# Fitting a helical minibinder to an Omp19 domain protein

An isoleucine on a loop gives this target site a nonpolar landmark, while a neighbouring loop offers a more mixed run of aspartate, alanine, threonine and two lysines. The target is an alkaline proteinase inhibitor/outer membrane lipoprotein Omp19 domain-containing protein, and the design is a helical minibinder of 94 residues. All structures and effects on binding are computed, and none has been tested by experiment.

Target sequence: MRFGTTALLVLLGGGATLAQAPLDLDAVDPAMVADFLGDWTILNADGSKSCKVTLSREPTIGGMVIDIDPDCGKAFPVMNGVASWRLLEDWEIVLADATKKSLIHFTTPDNAYVAEPEMDGITTIVKMGSGLEN

Starting binder: NELEEFYEEVLDLLDDFFEYIAEHGKRDKKFIKKFMKNLKERFEEEGIEFDREIFREMLYLFYERMIEEGYSEEEFEEFYEMTDIVEEVYFLNQ

Predicted structure:
């Protein structure tokens, strides 16, 4: 049984400038991807709002499975739309909706994960146990 | 034109969606609802009210694509099963 065999994964002739391409998970050391898995905290600028997400390796539309604490959408309404996460070629994190639309892009200045642009006050995502989550 | 490009994008999204639920579980009601809600939002961004009639129009166009690409009888049967589930989950149990 087959679906989707006519969909090319390569964007041809598009005039849009893509910031970065998704990371090819088959081309990288799986241990490097595994370092991203587990519990992370999403924070606003002063840490007064936070919520927990869990990044998993299981595939889904738009990337990989993300589990989101039920109250995240109260702290950060954009989180109500998040259905997946993925890595870009430069190892930056994207959170996306169920139709693969990018909602939040965390860039990596100075080895931090910083939202650009801020959405609903979200400024960082920090891996739990790193000492940076608060 | 821009509307035809949007419909082609929707058909590509439906292709990915049906492939996913065929492989991972046709009864994942949470995922089906999230996908359909996000699809509705994409239609609304284009100024199109998303309802059951528009969804069925997209399914008809998808069916035509399946015919052109020579899908098997088994694949058509699975398509019908999946569309029934999606309509039950999103439109009938609202």

Each variant makes one or more swaps in the best design so far and is compared with it. At the outset this is the starting binder, which cannot be placed reliably on the target.

## 1. E75Q

Replacing glutamate with glutamine in binder helix 4 leaves predicted binding about unchanged. The swap removes a negative charge while keeping the side chain's size. Q75 makes no lasting contact with the target, which may be why the charge matters little. The starting binder is retained.

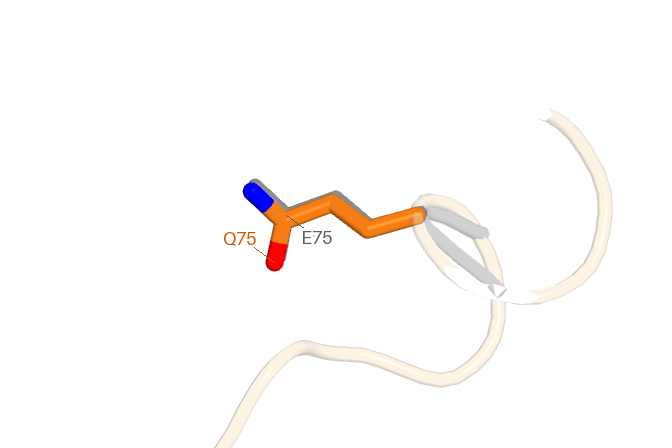
E75Q is shown with the old side chain in gray and the new in orange, with no target residue (blue in other close-ups) near enough to draw. Here and below, any dashes link polar atoms that lie close in one sampled model; the discussion ignores those that don't recur across predictions.

## 2. L13M+N38D

Together, these swaps in binder helices 1 and 2 reduce predicted binding. Neither binder has a dependable placement, but position 38 tentatively lies near target D97, where a second aspartate could be repelled. The more flexible methionine at 13 could also be responsible, and both swaps are dropped.

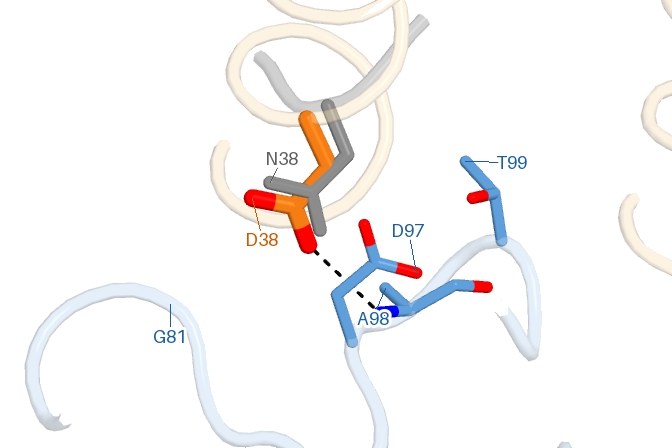
N38D is shown with target G81, D97, A98 and T99.

## 3. F35I+N38K

The modelled interaction gets weaker with this pair in binder helix 2. One swap trades an aromatic ring for a smaller branched chain, and the other adds a long, positively charged side chain. The binding geometry stays uncertain, so contacts cannot tell us which does the harm. Neither is kept.

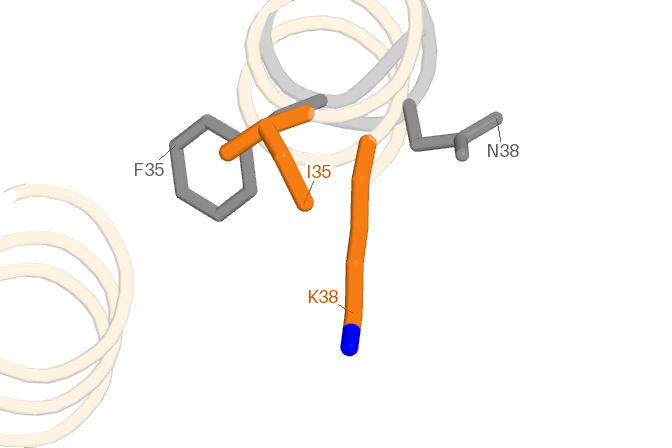
F35I+N38K is shown with the old binder overlaid on the new pose and no target residue in range.

## 4. E78R

This charge reversal in binder helix 4 is predicted to be neutral. The arginine only grazes target F3, near the start of the target chain. So light a touch probably buries too little surface to matter, and the swap is left behind.

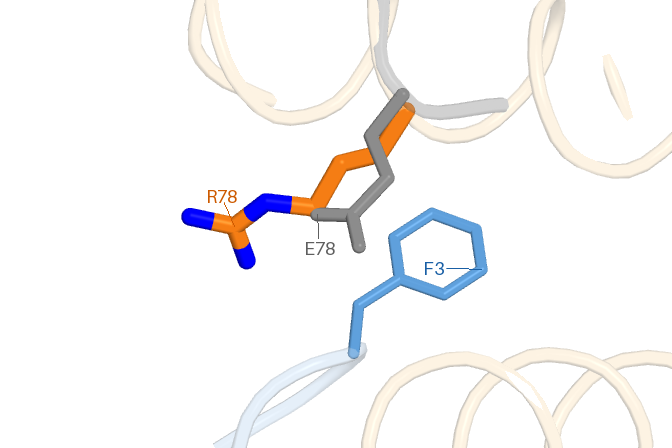
E78R is shown with target F3.

## 5. D16W

Predicted affinity falls when tryptophan replaces this aspartate in binder helix 1. The placement is doubtful before and after, though it puts the position near target I61 and K100. Losing a negative charge beside a lysine could be costly, as could fitting in a bulky ring. D16 stays.

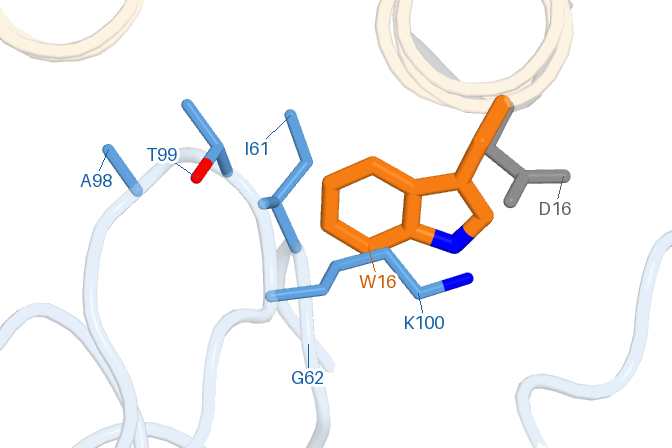
D16W is shown among target I61, G62, A98, T99 and K100.

## 6. E69A

Trimming this glutamate in binder helix 3 to alanine makes little difference to predicted binding. A69 has no consistent partner on the target, and the result suggests that the longer acidic chain contributes little. The starting binder remains the best design so far.

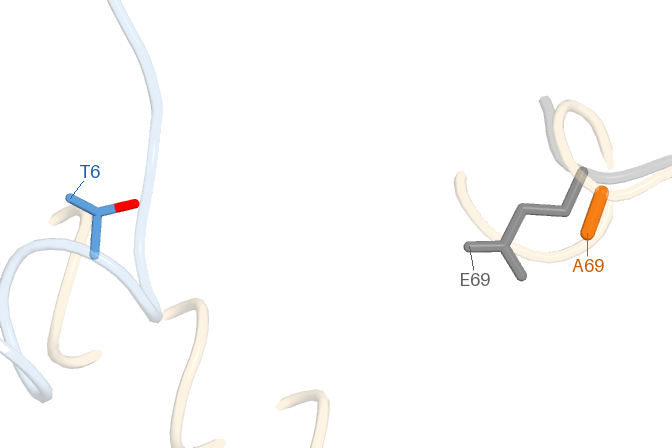
E69A is shown with target T6.

## 7. E69D

With aspartate at the same binder position, predicted binding is again unchanged. This swap keeps the charge but shortens its reach, and the binder's placement remains unsettled. Taken with E69A, it suggests that neither length nor charge matters much here. It is not carried forward.

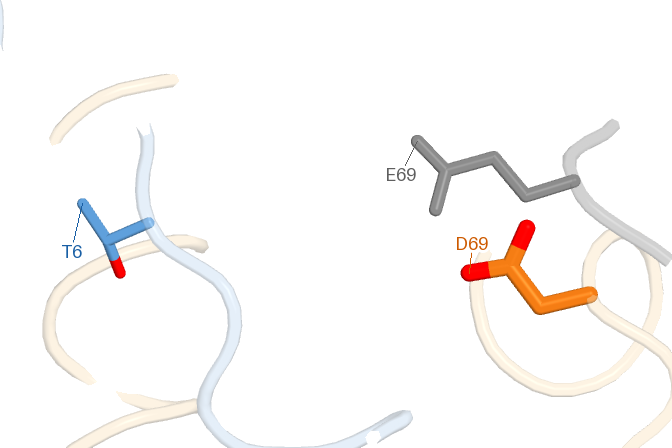
E69D is shown with target T6.

## 8. F35I

On its own, F35I is predicted to be deleterious. The uncertain model puts binder position 35 near target I61, A98 and T99, where a broad phenyl ring may cover surface that isoleucine cannot. This swap could account for the loss in variant 3, although that does not show N38K to be harmless. F35 stays.

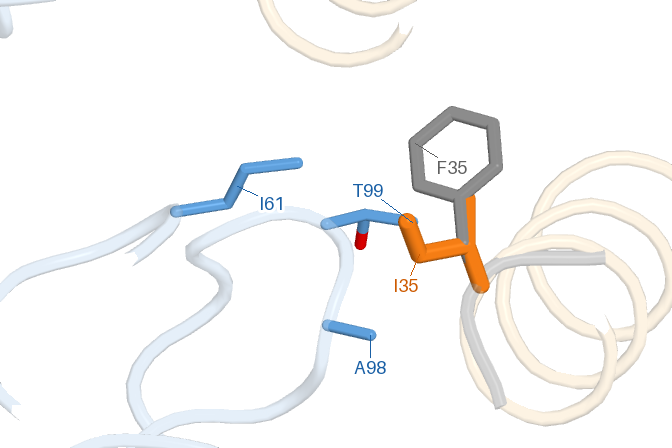
F35I is shown with target I61, A98 and T99.

## 9. A22S

The modelled interaction holds steady when serine replaces alanine in binder helix 1. An added hydroxyl generally needs a well-placed hydrogen-bond partner to pay off, and neither model is reliable enough to identify one. The swap is set aside.

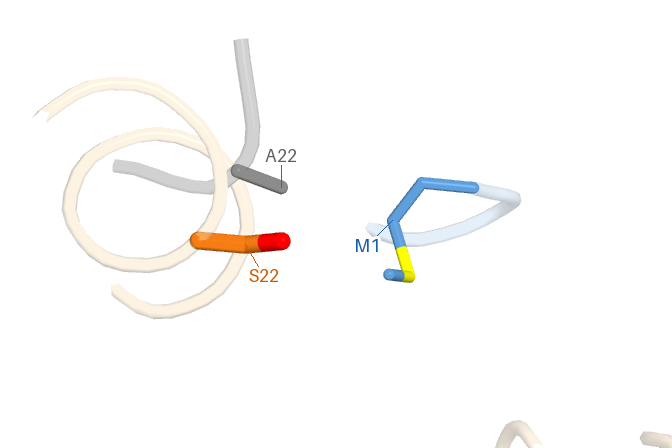
A22S is shown with target M1.

## 10. F79W

Enlarging this aromatic residue in binder helix 4 has no clear effect on predicted affinity. Tryptophan offers more surface and a hydrogen-bond donor, but the binder still finds no definite position on the target. F79 is retained.

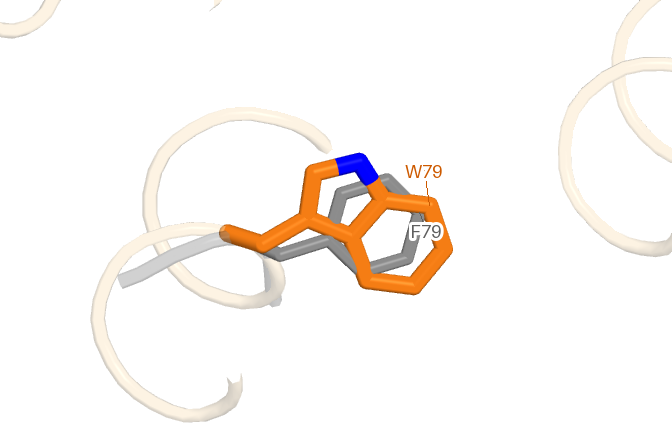
F79W is shown with the old binder overlaid on the new pose and no target residue nearby.

## 11. F35L+E78K

Predicted binding is weaker with these swaps in binder helices 2 and 4, and both are discarded. There are no trustworthy contacts to compare. Suspicion falls on losing the ring at 35, because F35I is unfavourable and a positive charge at 78 is tolerated in E78R, but this variant does not separate the two effects.

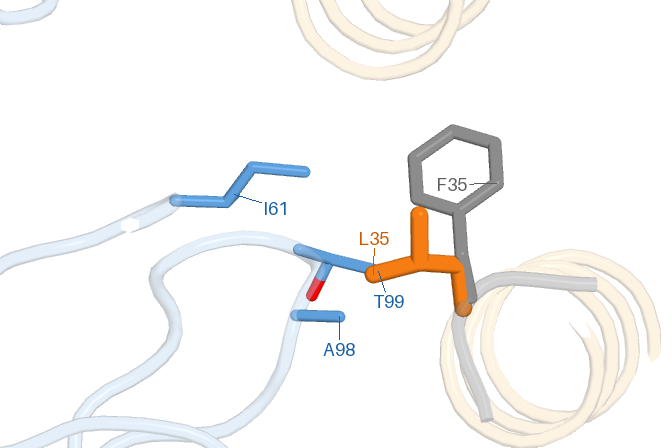
F35L is shown with target I61, A98 and T99.

## 12. E45K

Reversing this charge in binder helix 2 lowers predicted affinity. Although the placement is tentative, position 45 lies near target K101. A glutamate could attract that lysine whereas another lysine would repel it, a plausible reason for the loss. E45 stays.

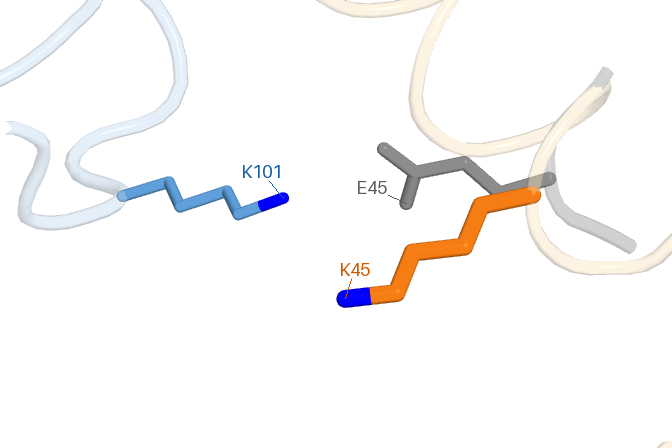
E45K is shown with target K101.

## 13. E75I

Isoleucine at binder position 75 is predicted to be neutral. Unlike the glutamine of variant 1, it rests against target F3, a reasonable pairing of nonpolar side chains. A sensible-looking contact therefore need not bring a predicted gain, and the swap is not adopted.

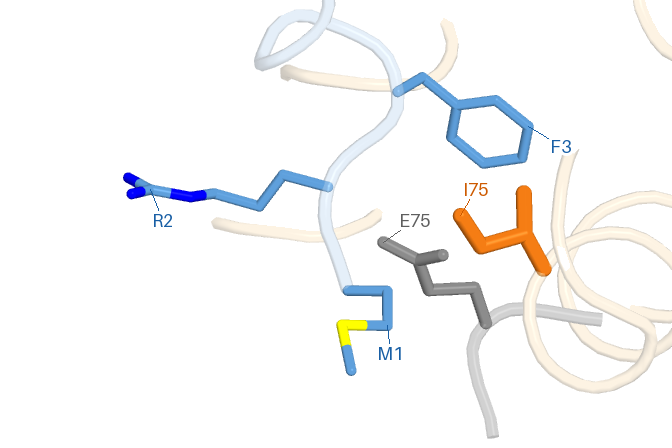
E75I is shown with target M1, R2 and F3.

## 14. D16N

Turning the binder's aspartate into its amide reduces predicted binding. The geometry is still unresolved, but asparagine is close to aspartate in size, so bulk is an unlikely cause. D16N and D16W both remove a negative charge near target K100, which suggests that the charge is what counts. The starting binder is still the best design so far.

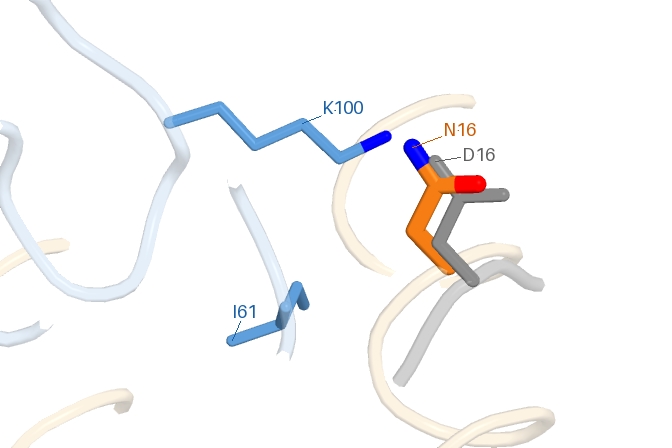
D16N is shown with target I61 and K100.

## 15. F17L

Predicted binding is greatly improved by leucine at this position in binder helix 1. The binder goes from an uncertain placement to a well-defined one, yet L17 itself only brushes target I61. That contact hardly explains so large a gain. Perhaps the smaller side chain lets the helices settle so that neighbouring residues meet the target better. F17L is carried forward in the new best design so far.

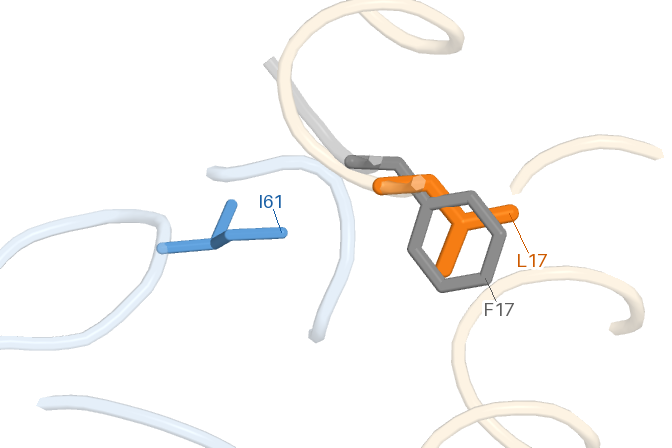
F17L is shown with target I61.

## 16. E19L+K34L

Added to F17L, these two leucines make the modelled interaction stronger. In binder helix 1, E19 lies against target F3, and L19 reaches both F3 and G4. In helix 2, K34 touches target A98 and hydrogen-bonds to the backbone of target V82, while L34 keeps only the A98 contact. Binder E75 also loses its contact with target R2.

Leucine favours helices and is easier to bury against nonpolar groups than a charged residue, which may outweigh the lost hydrogen bond. Neither swap can take the credit alone, and both are kept.

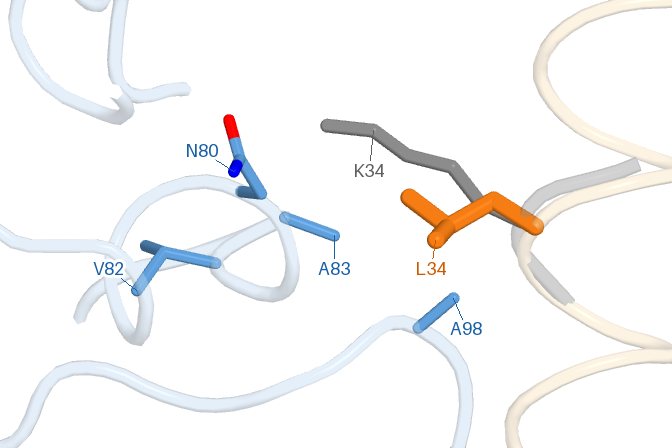
K34L is shown with target N80, V82, A83 and A98.

## 17. T83V

Predicted affinity rises when valine replaces threonine in binder helix 4. Neither residue makes a persistent target contact, but the binder shifts: its F31 gains a contact with target A83, while its F18 and M82 lose theirs with target F3. Exchanging a hydroxyl for a methyl may adjust the binder's internal packing, and so the way it presents helix 2. T83V joins the best design so far.

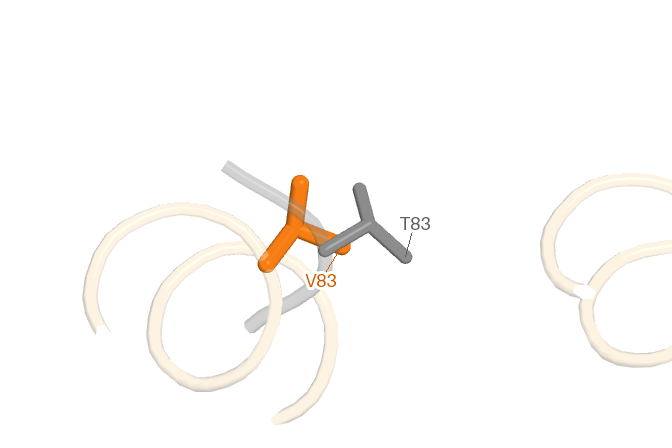
T83V is shown with no target residue close enough to draw.

## 18. F31M

Methionine at this position in binder helix 2 weakens predicted binding. F31 nestles against target I61, A83 and A98, whereas M31 reaches only I61 and A83. Binder F35 also loses touch with target I61, and a new contact between binder L13 and target K100 apparently does not compensate. A flat, rigid ring seems to span this patch better than a flexible chain, and F31 stays.

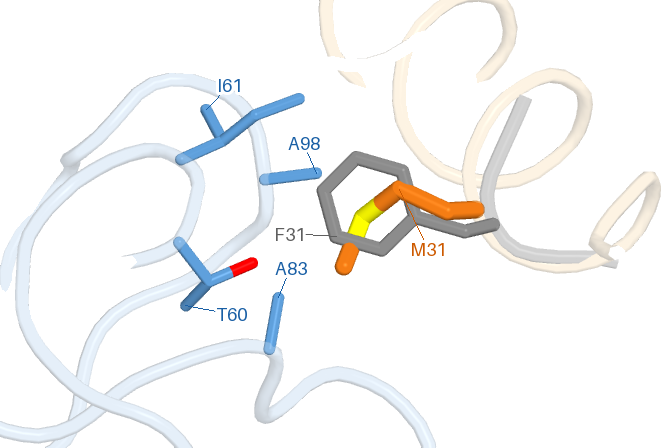
F31M is shown with target T60, I61, A83 and A98, with the old binder overlaid on the new pose.

## 19. N38A

Predicted binding is essentially unchanged by alanine at this position in binder helix 2. Like N38, A38 sits against target D97 and T99, but it gives up the hydrogen bond to the backbone of target A98. Binder L34 and R42 also lose their packing against target A98 and T99, respectively.

The contacts alone would suggest a loss. Alanine's preference for helices, or the lower cost of shielding it from water, may offset them. The swap is not kept.

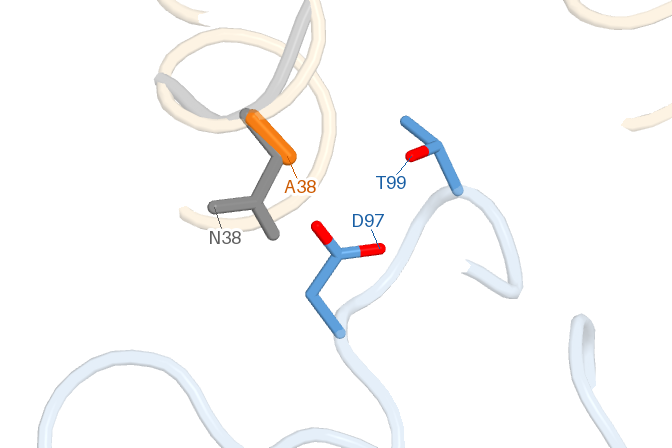
N38A is shown with target D97 and T99, with the old binder overlaid on the new pose.

## The resulting design and what the target wants

The best design overall is variant 17, which carries F17L+E19L+K34L+T83V. Its predicted binding is far stronger than that of the starting binder, and its interface is modelled with confidence.

Final binder: NELEEFYEEVLDLLDDLFLYIAEHGKRDKKFIKLFMKNLKERFEEEGIEFDREIFREMLYLFYERMIEEGYSEEEFEEFYEMVDIVEEVYFLNQ

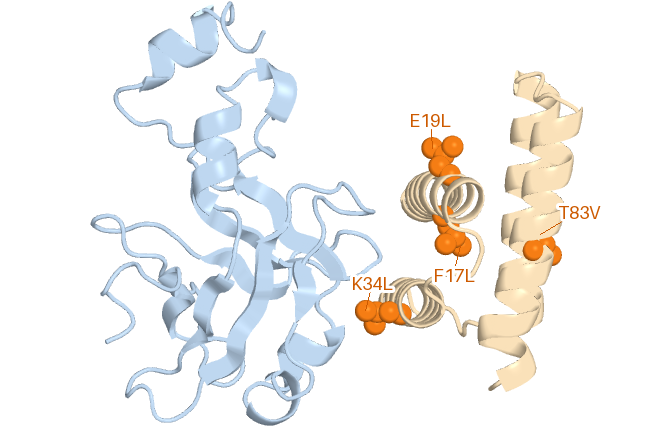
The whole final complex is shown with the target in pale blue, the binder in pale orange and the side chains that differ from the start as orange spheres.

The predictions favour a nonpolar face on binder helices 1 and 2 that covers target I61, A83, A98 and T99. Binder F31 spans target I61, A83 and A98, and binder F35 spans target I61, A98 and T99. Both appear to need their rings, since every variant that replaces either has weaker predicted binding. Around them, binder Y20, L34 and L13 meet target I61, A98 and T99, respectively.

At the edge of this patch, the models favour acidic side chains opposite the target's lysines. Binder D16 forms a salt bridge with target K100 while also touching I61, and binder E45 pairs with target K101. Binder R42 hydrogen-bonds to the backbone and side chain of target T99, and binder E41 sits close to the like-charged target D97, though no variant tests either position. Binder N38 can give up its hydrogen bond at little predicted cost, while charged residues there appear only in unfavourable pairs of swaps.

The predicted gains come from modest nonpolar side chains around or away from the central contacts: leucine at binder position 17 above all, valine at 83, and the leucines at 19 and 34 taken together. Swaps at binder positions 69, 75 and 78 offer no predicted gain, even when they reach target F3. What the predictions argue against is removing the rings at binder positions 31 and 35, neutralising D16, or reversing the charge of E45.